A minibinder for an Actinomycetes carrier domain-containing protein

The target was a carrier domain-containing protein from Actinomycetes.

Target sequence: MDANFPAVLQPFLKYAGGQEITGESRLRDLGLDSMQSIQLLFAVEDAYHVSLPDELLTDDTFATVGSLWAAIESVRPAAQEAS

Starting binder sequence: NSLNNLPPLKMSLKEFLDELGKIDKLGEKDPEAAAEALEKFLAKVVKETKPHNGILAPARERALKALFADGKPQLFAILAIFMKGFKQSVDASQ

In silico complex, binder last:
Amino acid sequence: MDANFPAVLQPFLKYAGGQEITGESRLRDLGLDSMQSIQLLFAVEDAYHVSLPDELLTDDTFATVGSLWAAIESVRPAAQEAS
Amino acid sequence: NSLNNLPPLKMSLKEFLDELGKIDKLGEKDPEAAAEALEKFLAKVVKETKPHNGILAPARERALKALFADGKPQLFAILAIFMKGFKQSVDASQ
């Protein structure tokens, strides 16, 4: 999981201030509601330059920080050649 | 600017999200009524945003397929699919 991923999510998580966010953290328990989930989706797609396909736009994908990261990683291009 | 050839959408993002929130709450009590309300709402949005129909009509079609995929409404999936189309329309108007 990218080290900056929790910081990308934090603006949309009401109860995440000062808390450790792990791949097992449940987004709804951190205060994510349905409308914030959509704004979070846009922020994540912008930050990682991805577009999640329709089949990944599910409640299961947005269950935890880890499940969301797994969806992002599954659609990310291979490592950029710009290294 | 060739990137900003579409007029602004007439519906604000807040109005759009407020209506979807009402439909989402209705889905907790009556999923069929929520599905019907959502179908009508998305059709209204596409009709009222005619210059954006090249983006929003396909987005509506994809969202409606998710609505009926398992015989129960998946309102988050529908919201996310259509909102991605809505964002494409905003980007195309930039």
């Amino acid at each position: 999981m990218d080290a900056n991923f929790p910081a990308v999510l934090q603006p949309f998580l009401k109860y995440a201030g000062g808390q450790e966010i792990t791949g097992e953290s449940r987004l709804r328990d951190l205060g994510l509601d349905s409308m914030q989930s959509i704004q979070l989706l846009f922020a994540v797609e912008d930050a990682y330059h991805v577009s999640l396909p329709d089949e990944l736009l599910t409640d299961d994908t947005f269950a935890t920080v880890g499940s969301l990261w797994a969806a992002i990683e599954s659609v990310r291009p291979a490592a950029q050649e710009a290294s | 600017n060739s990137l900003n050839n579409l007029p602004p959408l007439k519906m604000s993002l807040k109005e759009f999200l407020d209506e979807l929130g009402k439909i989402d709450k209705l889905g907790e009590k009556d999923p069929e009524a929520a599905a019907e309300a959502l179908e009508k709402f998305l059709a209204k949005v596409v009709k009222e945003t005619k210059p954006h129909n090249g983006i929003l009509a396909p987005a509506r079609e994809r969202a409606l397929k998710a609505l009926f995929a398992d015989g129960k409404p998946q309102l988050f999936a529908i919201l996310a699919i259509f909102m991605k189309g809505f964002k494409q329309s905003v980007d195309a108007s930039q």

All structures and effects on binding described here were inferred by computation, not observed in experiments.

The first step replaced binder phenylalanine 76 with valine and lysine 84 with phenylalanine, and the variant ranked worse than the start. Both positions lay in the binder's fourth helix. Phe76 had rested against the target's Ser37, Leu57, Thr58 and Phe62. Lys84 had lain against target Leu41, formed a salt bridge with Glu45, and hydrogen-bonded to Ser51 and the backbone of Leu52. The variant could not be placed reliably on the target, and neither replacement could be blamed alone. The start remained the working design.

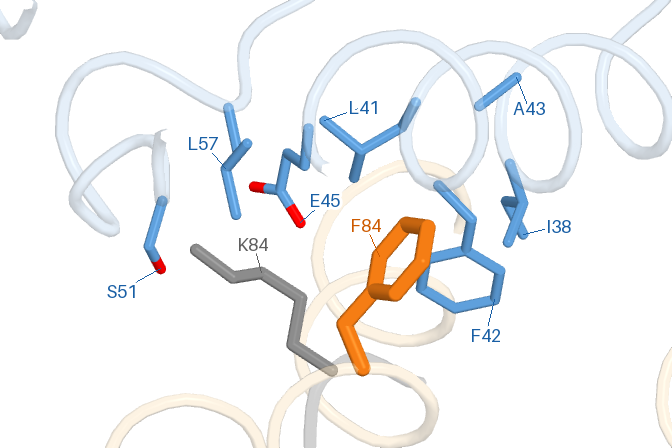
Lysine 84 to phenylalanine, laid onto the earlier design's pose near target Leu41, Glu45 and Ser51, with the old side chain gray, the new one orange and target residues blue. In every panel, a dashed line is a polar contact in that particular model; the text follows the consensus of the predictions, so the two can differ.

Changing lysine 84 to isoleucine, with nothing else altered, lowered the predicted affinity. No dependable bound arrangement emerged. Isoleucine offers hydrocarbon surface, as the stem of lysine does, but has no charged tip for target Glu45, Ser51 or the Leu52 backbone. Those polar contacts probably mattered, and lysine stayed.

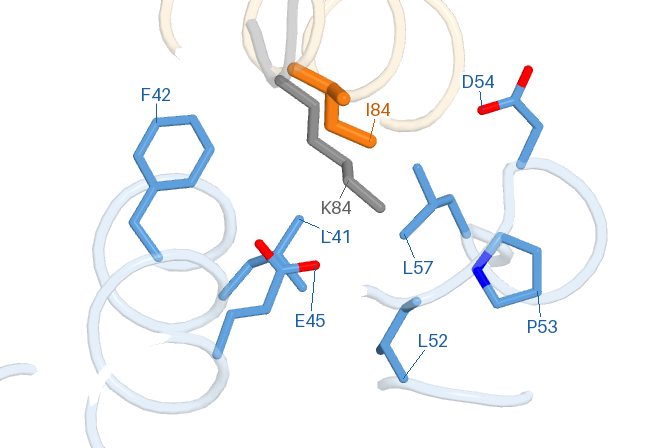
Lysine 84 to isoleucine, beside target Leu41, Glu45 and Leu52.

Leucine 79 to methionine, also in the fourth helix, ranked far better. Leu79 had leaned on target Ile38, whereas Met79 lay against target Met35. Methionine is longer and unbranched, so it may have reached a more comfortable fit on this nonpolar stretch of target helix. The replacement entered the working design.

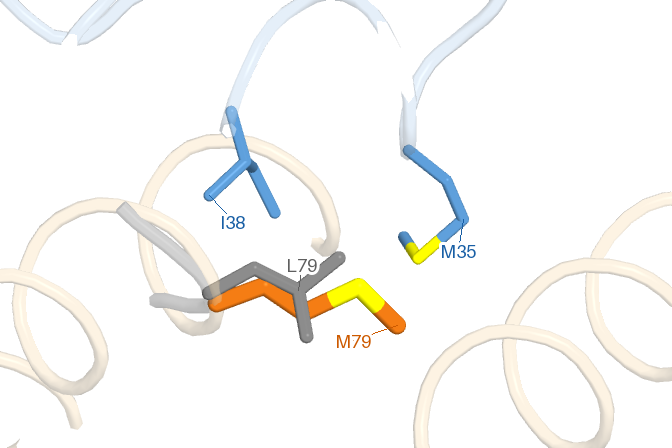
Leucine 79 to methionine, with target Met35 and Ile38.

In the binder's first helix, leucine 17 to glutamine left the ranking about the same. Leu17 had only grazed target Met35, Ile38 and Gln39 in the working design, and Gln17 still brushed Met35 and Gln39. With such light contact, a polar side chain presumably had little to disturb. Leucine was retained.

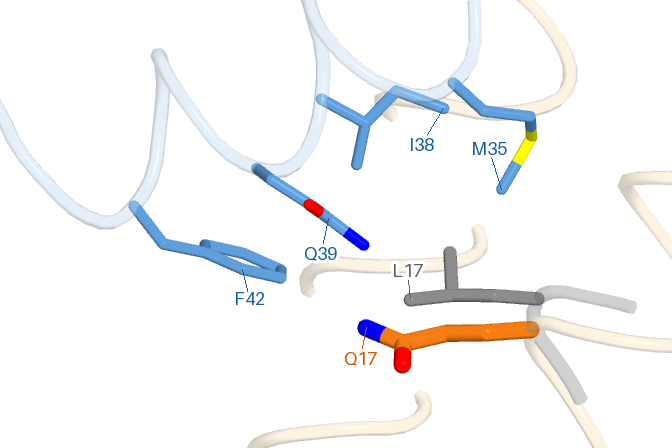
Leucine 17 to glutamine, near target Met35, Ile38 and Gln39.

The next step, isoleucine 81 to histidine, gave a far lower predicted affinity. From the fourth helix, Ile81 had pressed against target Asp54 and Leu57, but the histidine variant had no trustworthy placement. A flat, more polar ring may have been a poor substitute for branched hydrocarbon beside that leucine. The working design was unchanged.

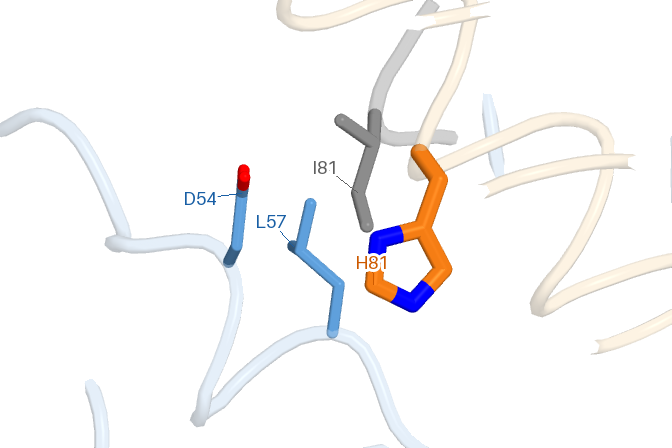
Isoleucine 81 to histidine, with target Asp54 and Leu57.

Leucine 17 to alanine and lysine 84 to leucine were made together and ranked far worse. How this variant would sit on the target was uncertain. Binder Leu17 had made only glancing contacts, while Lys84 had supplied the salt bridge to target Glu45 and nearby hydrogen bonds. The earlier isoleucine result made the loss of lysine the likelier cause, although alanine could have contributed. Neither replacement was kept.

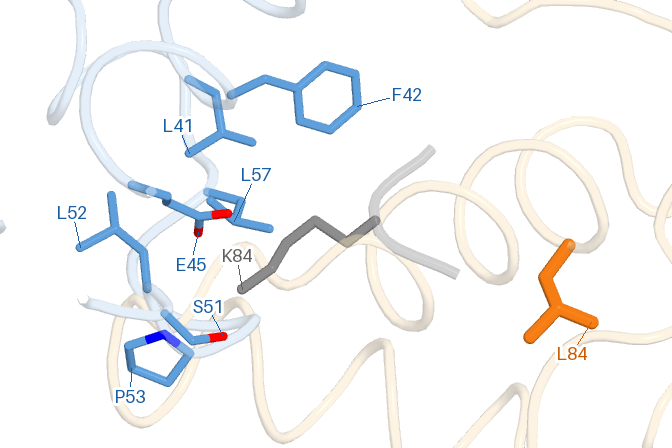
Lysine 84 to leucine, laid onto the earlier design's pose near target Leu41, Glu45 and Ser51.

With lysine 84 changed to arginine, the design ranked worse. Arg84 preserved the salt bridge to target Glu45 and the hydrogen bond to the Leu52 backbone, and added a salt bridge to Asp54. However, it lost the hydrogen bond to target Ser51 and the contact with Leu41. Positive charge alone seemed insufficient, perhaps because arginine's broad end fitted this site less well than lysine's compact one. Lysine was kept.

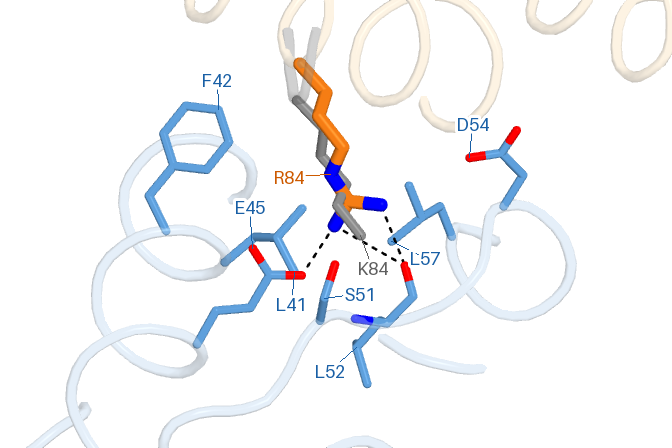
Lysine 84 to arginine, among target Leu41, Glu45, Ser51, Leu52 and Asp54.

Phenylalanine 76 to glycine sent the predicted affinity far lower. In the working design, the ring had been surrounded by target Ser37, Ile38, Leu57, Thr58, Asp59 and Phe62, and without it the complex could not be modelled with confidence. Glycine has no side chain to fill that space and also tends to loosen helices, so either effect could have contributed. Phe76 remained in the binder.

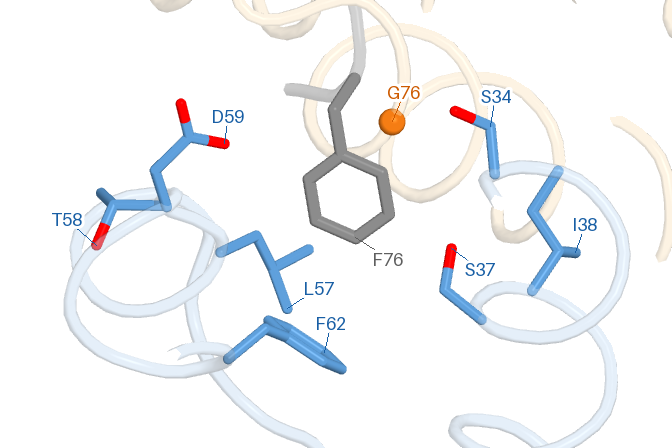
Phenylalanine 76 to glycine, with target Ser37, Leu57, Thr58 and Phe62.

A step combining phenylalanine 76 to valine with isoleucine 81 to arginine ranked far worse. Val76 touched target Ser34 and Phe62 and made a backbone hydrogen bond with Asp59, but lacked the ring's contacts with Ser37, Ile38, Leu57 and Thr58. Arg81 stayed against target Asp54 and Leu57 and hydrogen-bonded to the Asp54 backbone. Elsewhere, binder Asp24 met target Ser34, while binder Lys84 lost contact with target Leu41. The new hydrogen bonds apparently did not repay the lost packing, though the cost could not be divided between the replacements. Both were dropped.

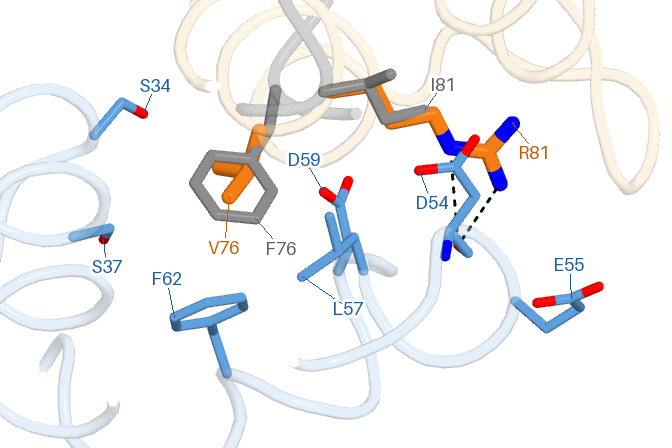
Phenylalanine 76 to valine and isoleucine 81 to arginine, near target Ser34, Asp54, Leu57, Asp59 and Phe62.

Phenylalanine 16 to alanine, in the first helix, raised the predicted affinity. Neither residue at position 16 was in steady contact with the target, but binder Leu13 now met target Phe42, and binder Leu17 settled against target Ile38. Removing a bulky neighbor may have let this helix present its leucines more closely to the target's nonpolar surface. Ala16 joined Met79 in the working design.

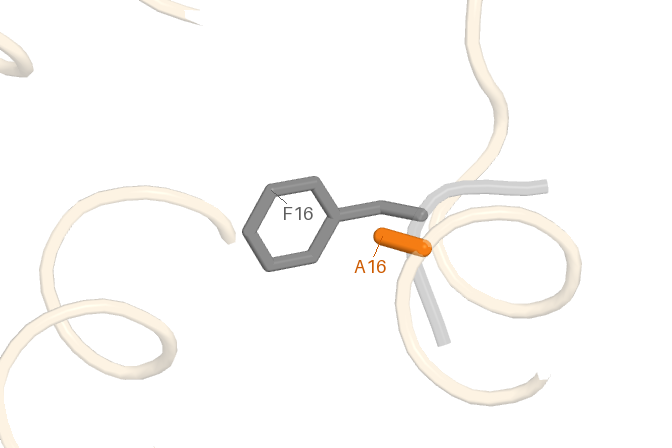
Phenylalanine 16 to alanine, with no target residue close enough to be drawn.

Changing alanine 77 to proline made essentially no difference to the ranking. Ala77, in the fourth helix, had just skimmed target Leu57, and Pro77 made similarly faint contact with Leu57, Thr58 and Asp59. Proline often disrupts helices but is easier to accommodate near their beginning, which may have applied here. It was not carried forward.

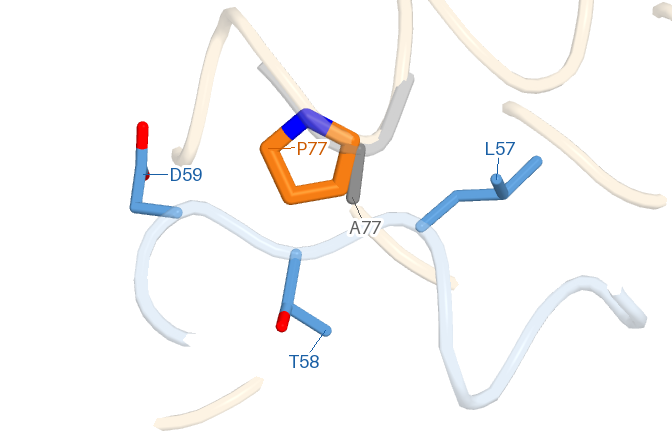
Alanine 77 to proline, beside target Leu57, Thr58 and Asp59.

One helical turn farther along, isoleucine 81 to proline ranked far worse. Pro81 still touched target Asp54 and Leu57, and binder Gln74 gained a contact with target Asp59, so the contacts did not explain the result. Proline cannot donate a backbone hydrogen bond, and this deep into the helix it may have introduced strain. Isoleucine stayed.

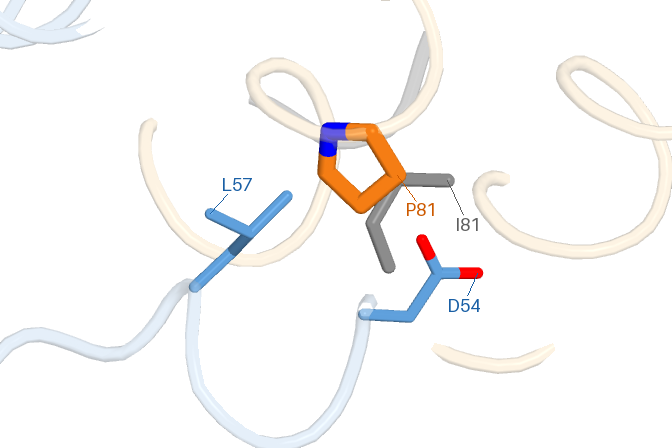
Isoleucine 81 to proline, with target Asp54 and Leu57.

When methionine 83 was changed to arginine, the predicted affinity was far lower. Met83 had reached from the fourth helix to target Ile38, whereas the arginine variant found no well-defined position on the target. Bringing a charge onto a nonpolar patch means shedding water with little in return, a plausible cost here. The working design kept methionine.

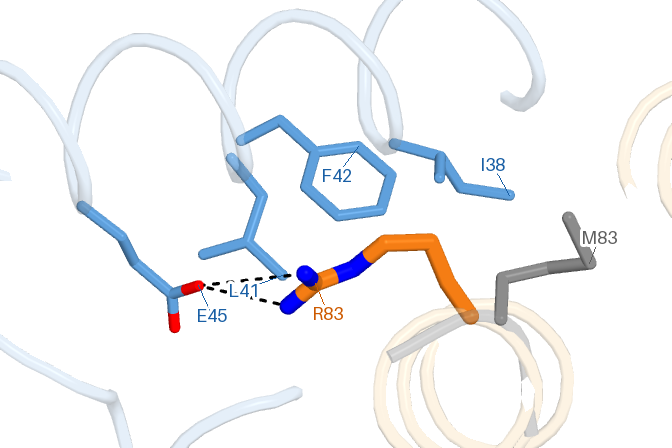
Methionine 83 to arginine, near target Ile38, Leu41, Phe42 and Glu45.

Isoleucine 81 to lysine ranked worse and was set aside. Like isoleucine, Lys81 lay against target Asp54 and Leu57, and it formed no salt bridge despite the neighboring acid. The unchanged partners gave no clear explanation. Taken with the other replacements at this position, the result suggested a preference for isoleucine's branched, nonpolar shape on a regular helix.

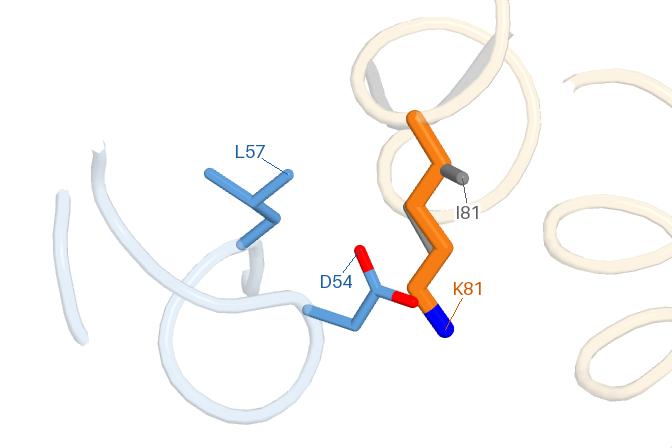
Isoleucine 81 to lysine, with target Asp54 and Leu57.

Pairing leucine 17 to serine with phenylalanine 76 to glutamine produced a far lower predicted affinity. Leu17 had rested on target Ile38 and Gln39, while Ser17 only hydrogen-bonded to Gln39. Gln76 hydrogen-bonded to target Ser37 in place of the ring's broad contact with Ser34, Ser37, Leu57, Thr58, Asp59 and Phe62. Binder Lys84 also lost a contact with target Leu57. Exchanging packing for hydrogen bonds again appeared unfavorable. The earlier tolerance at binder position 17 did not clear serine of blame, because Leu17 had since become more engaged. Neither replacement was adopted.

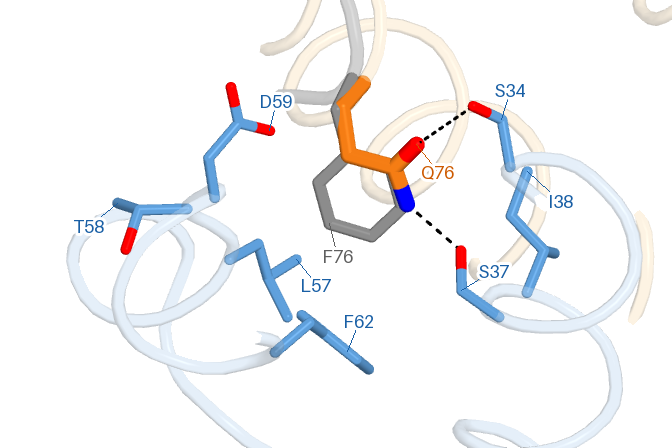
Phenylalanine 76 to glutamine, among target Ser34, Ser37, Leu57, Thr58 and Phe62.

Threonine 49 to asparagine, in a binder loop, together with isoleucine 78 to alanine, in the fourth helix, ranked better. Neither position had lasting contact with the target before or after, so the interface offered no direct explanation. An effect on the binder's own fold was possible, but neither replacement could be credited separately. Both were carried forward.

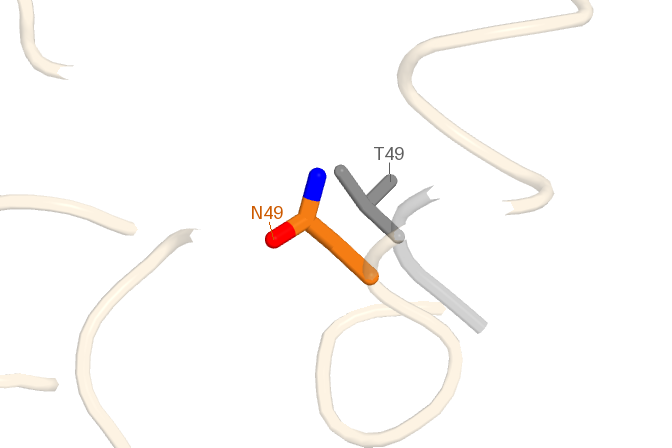
Threonine 49 to asparagine, with no target residue near enough to be drawn.

The resulting design was the best overall and ranked far better than the start, with a confidently predicted interface. It carried phenylalanine 16 to alanine, threonine 49 to asparagine, isoleucine 78 to alanine and leucine 79 to methionine.

Final binder sequence: NSLNNLPPLKMSLKEALDELGKIDKLGEKDPEAAAEALEKFLAKVVKENKPHNGILAPARERALKALFADGKPQLFAAMAIFMKGFKQSVDASQ

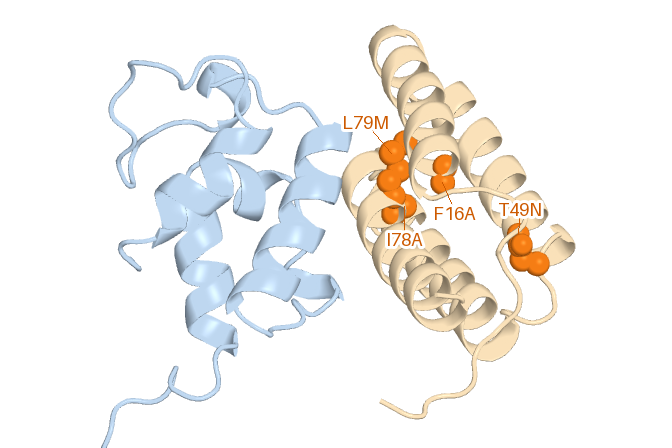
The whole final complex, with the target pale blue, the binder pale orange and the side chains that differ from the start as orange spheres.

For this target, the predictions favored a largely nonpolar face on the binder's fourth helix, with a precisely placed charge. They preferred a large aromatic ring at binder position 76, beside target Ser37, Thr58 and Phe62; isoleucine at 81, against target Asp54 and Leu57; and methionine at 83, against target Ile38. At 84 they favored lysine, which reached target Leu41, Glu45, Ser51 and the Leu52 backbone together. Methionine was strongly preferred to leucine at 79, although its contact with target Met35 was not among those of the final complex.

The binder's first helix supplied further packing, with Leu13 on target Phe42, Leu17 on target Ile38 and Gln39, and Leu20 and Asp24 on target Met35. Binder Ala80 touched target Leu57, Lys87 touched target Phe42, and Arg62 formed a salt bridge with target Asp54, though of these supporting positions only 17 was varied. Away from the contact surface, the predictions favored alanine at binder position 16 and the pairing of Asn49 with Ala78. They argued against small or polar side chains at 76, histidine, proline or a positive charge at 81, arginine at 83, and exchanging Lys84 for either a hydrophobic residue or arginine.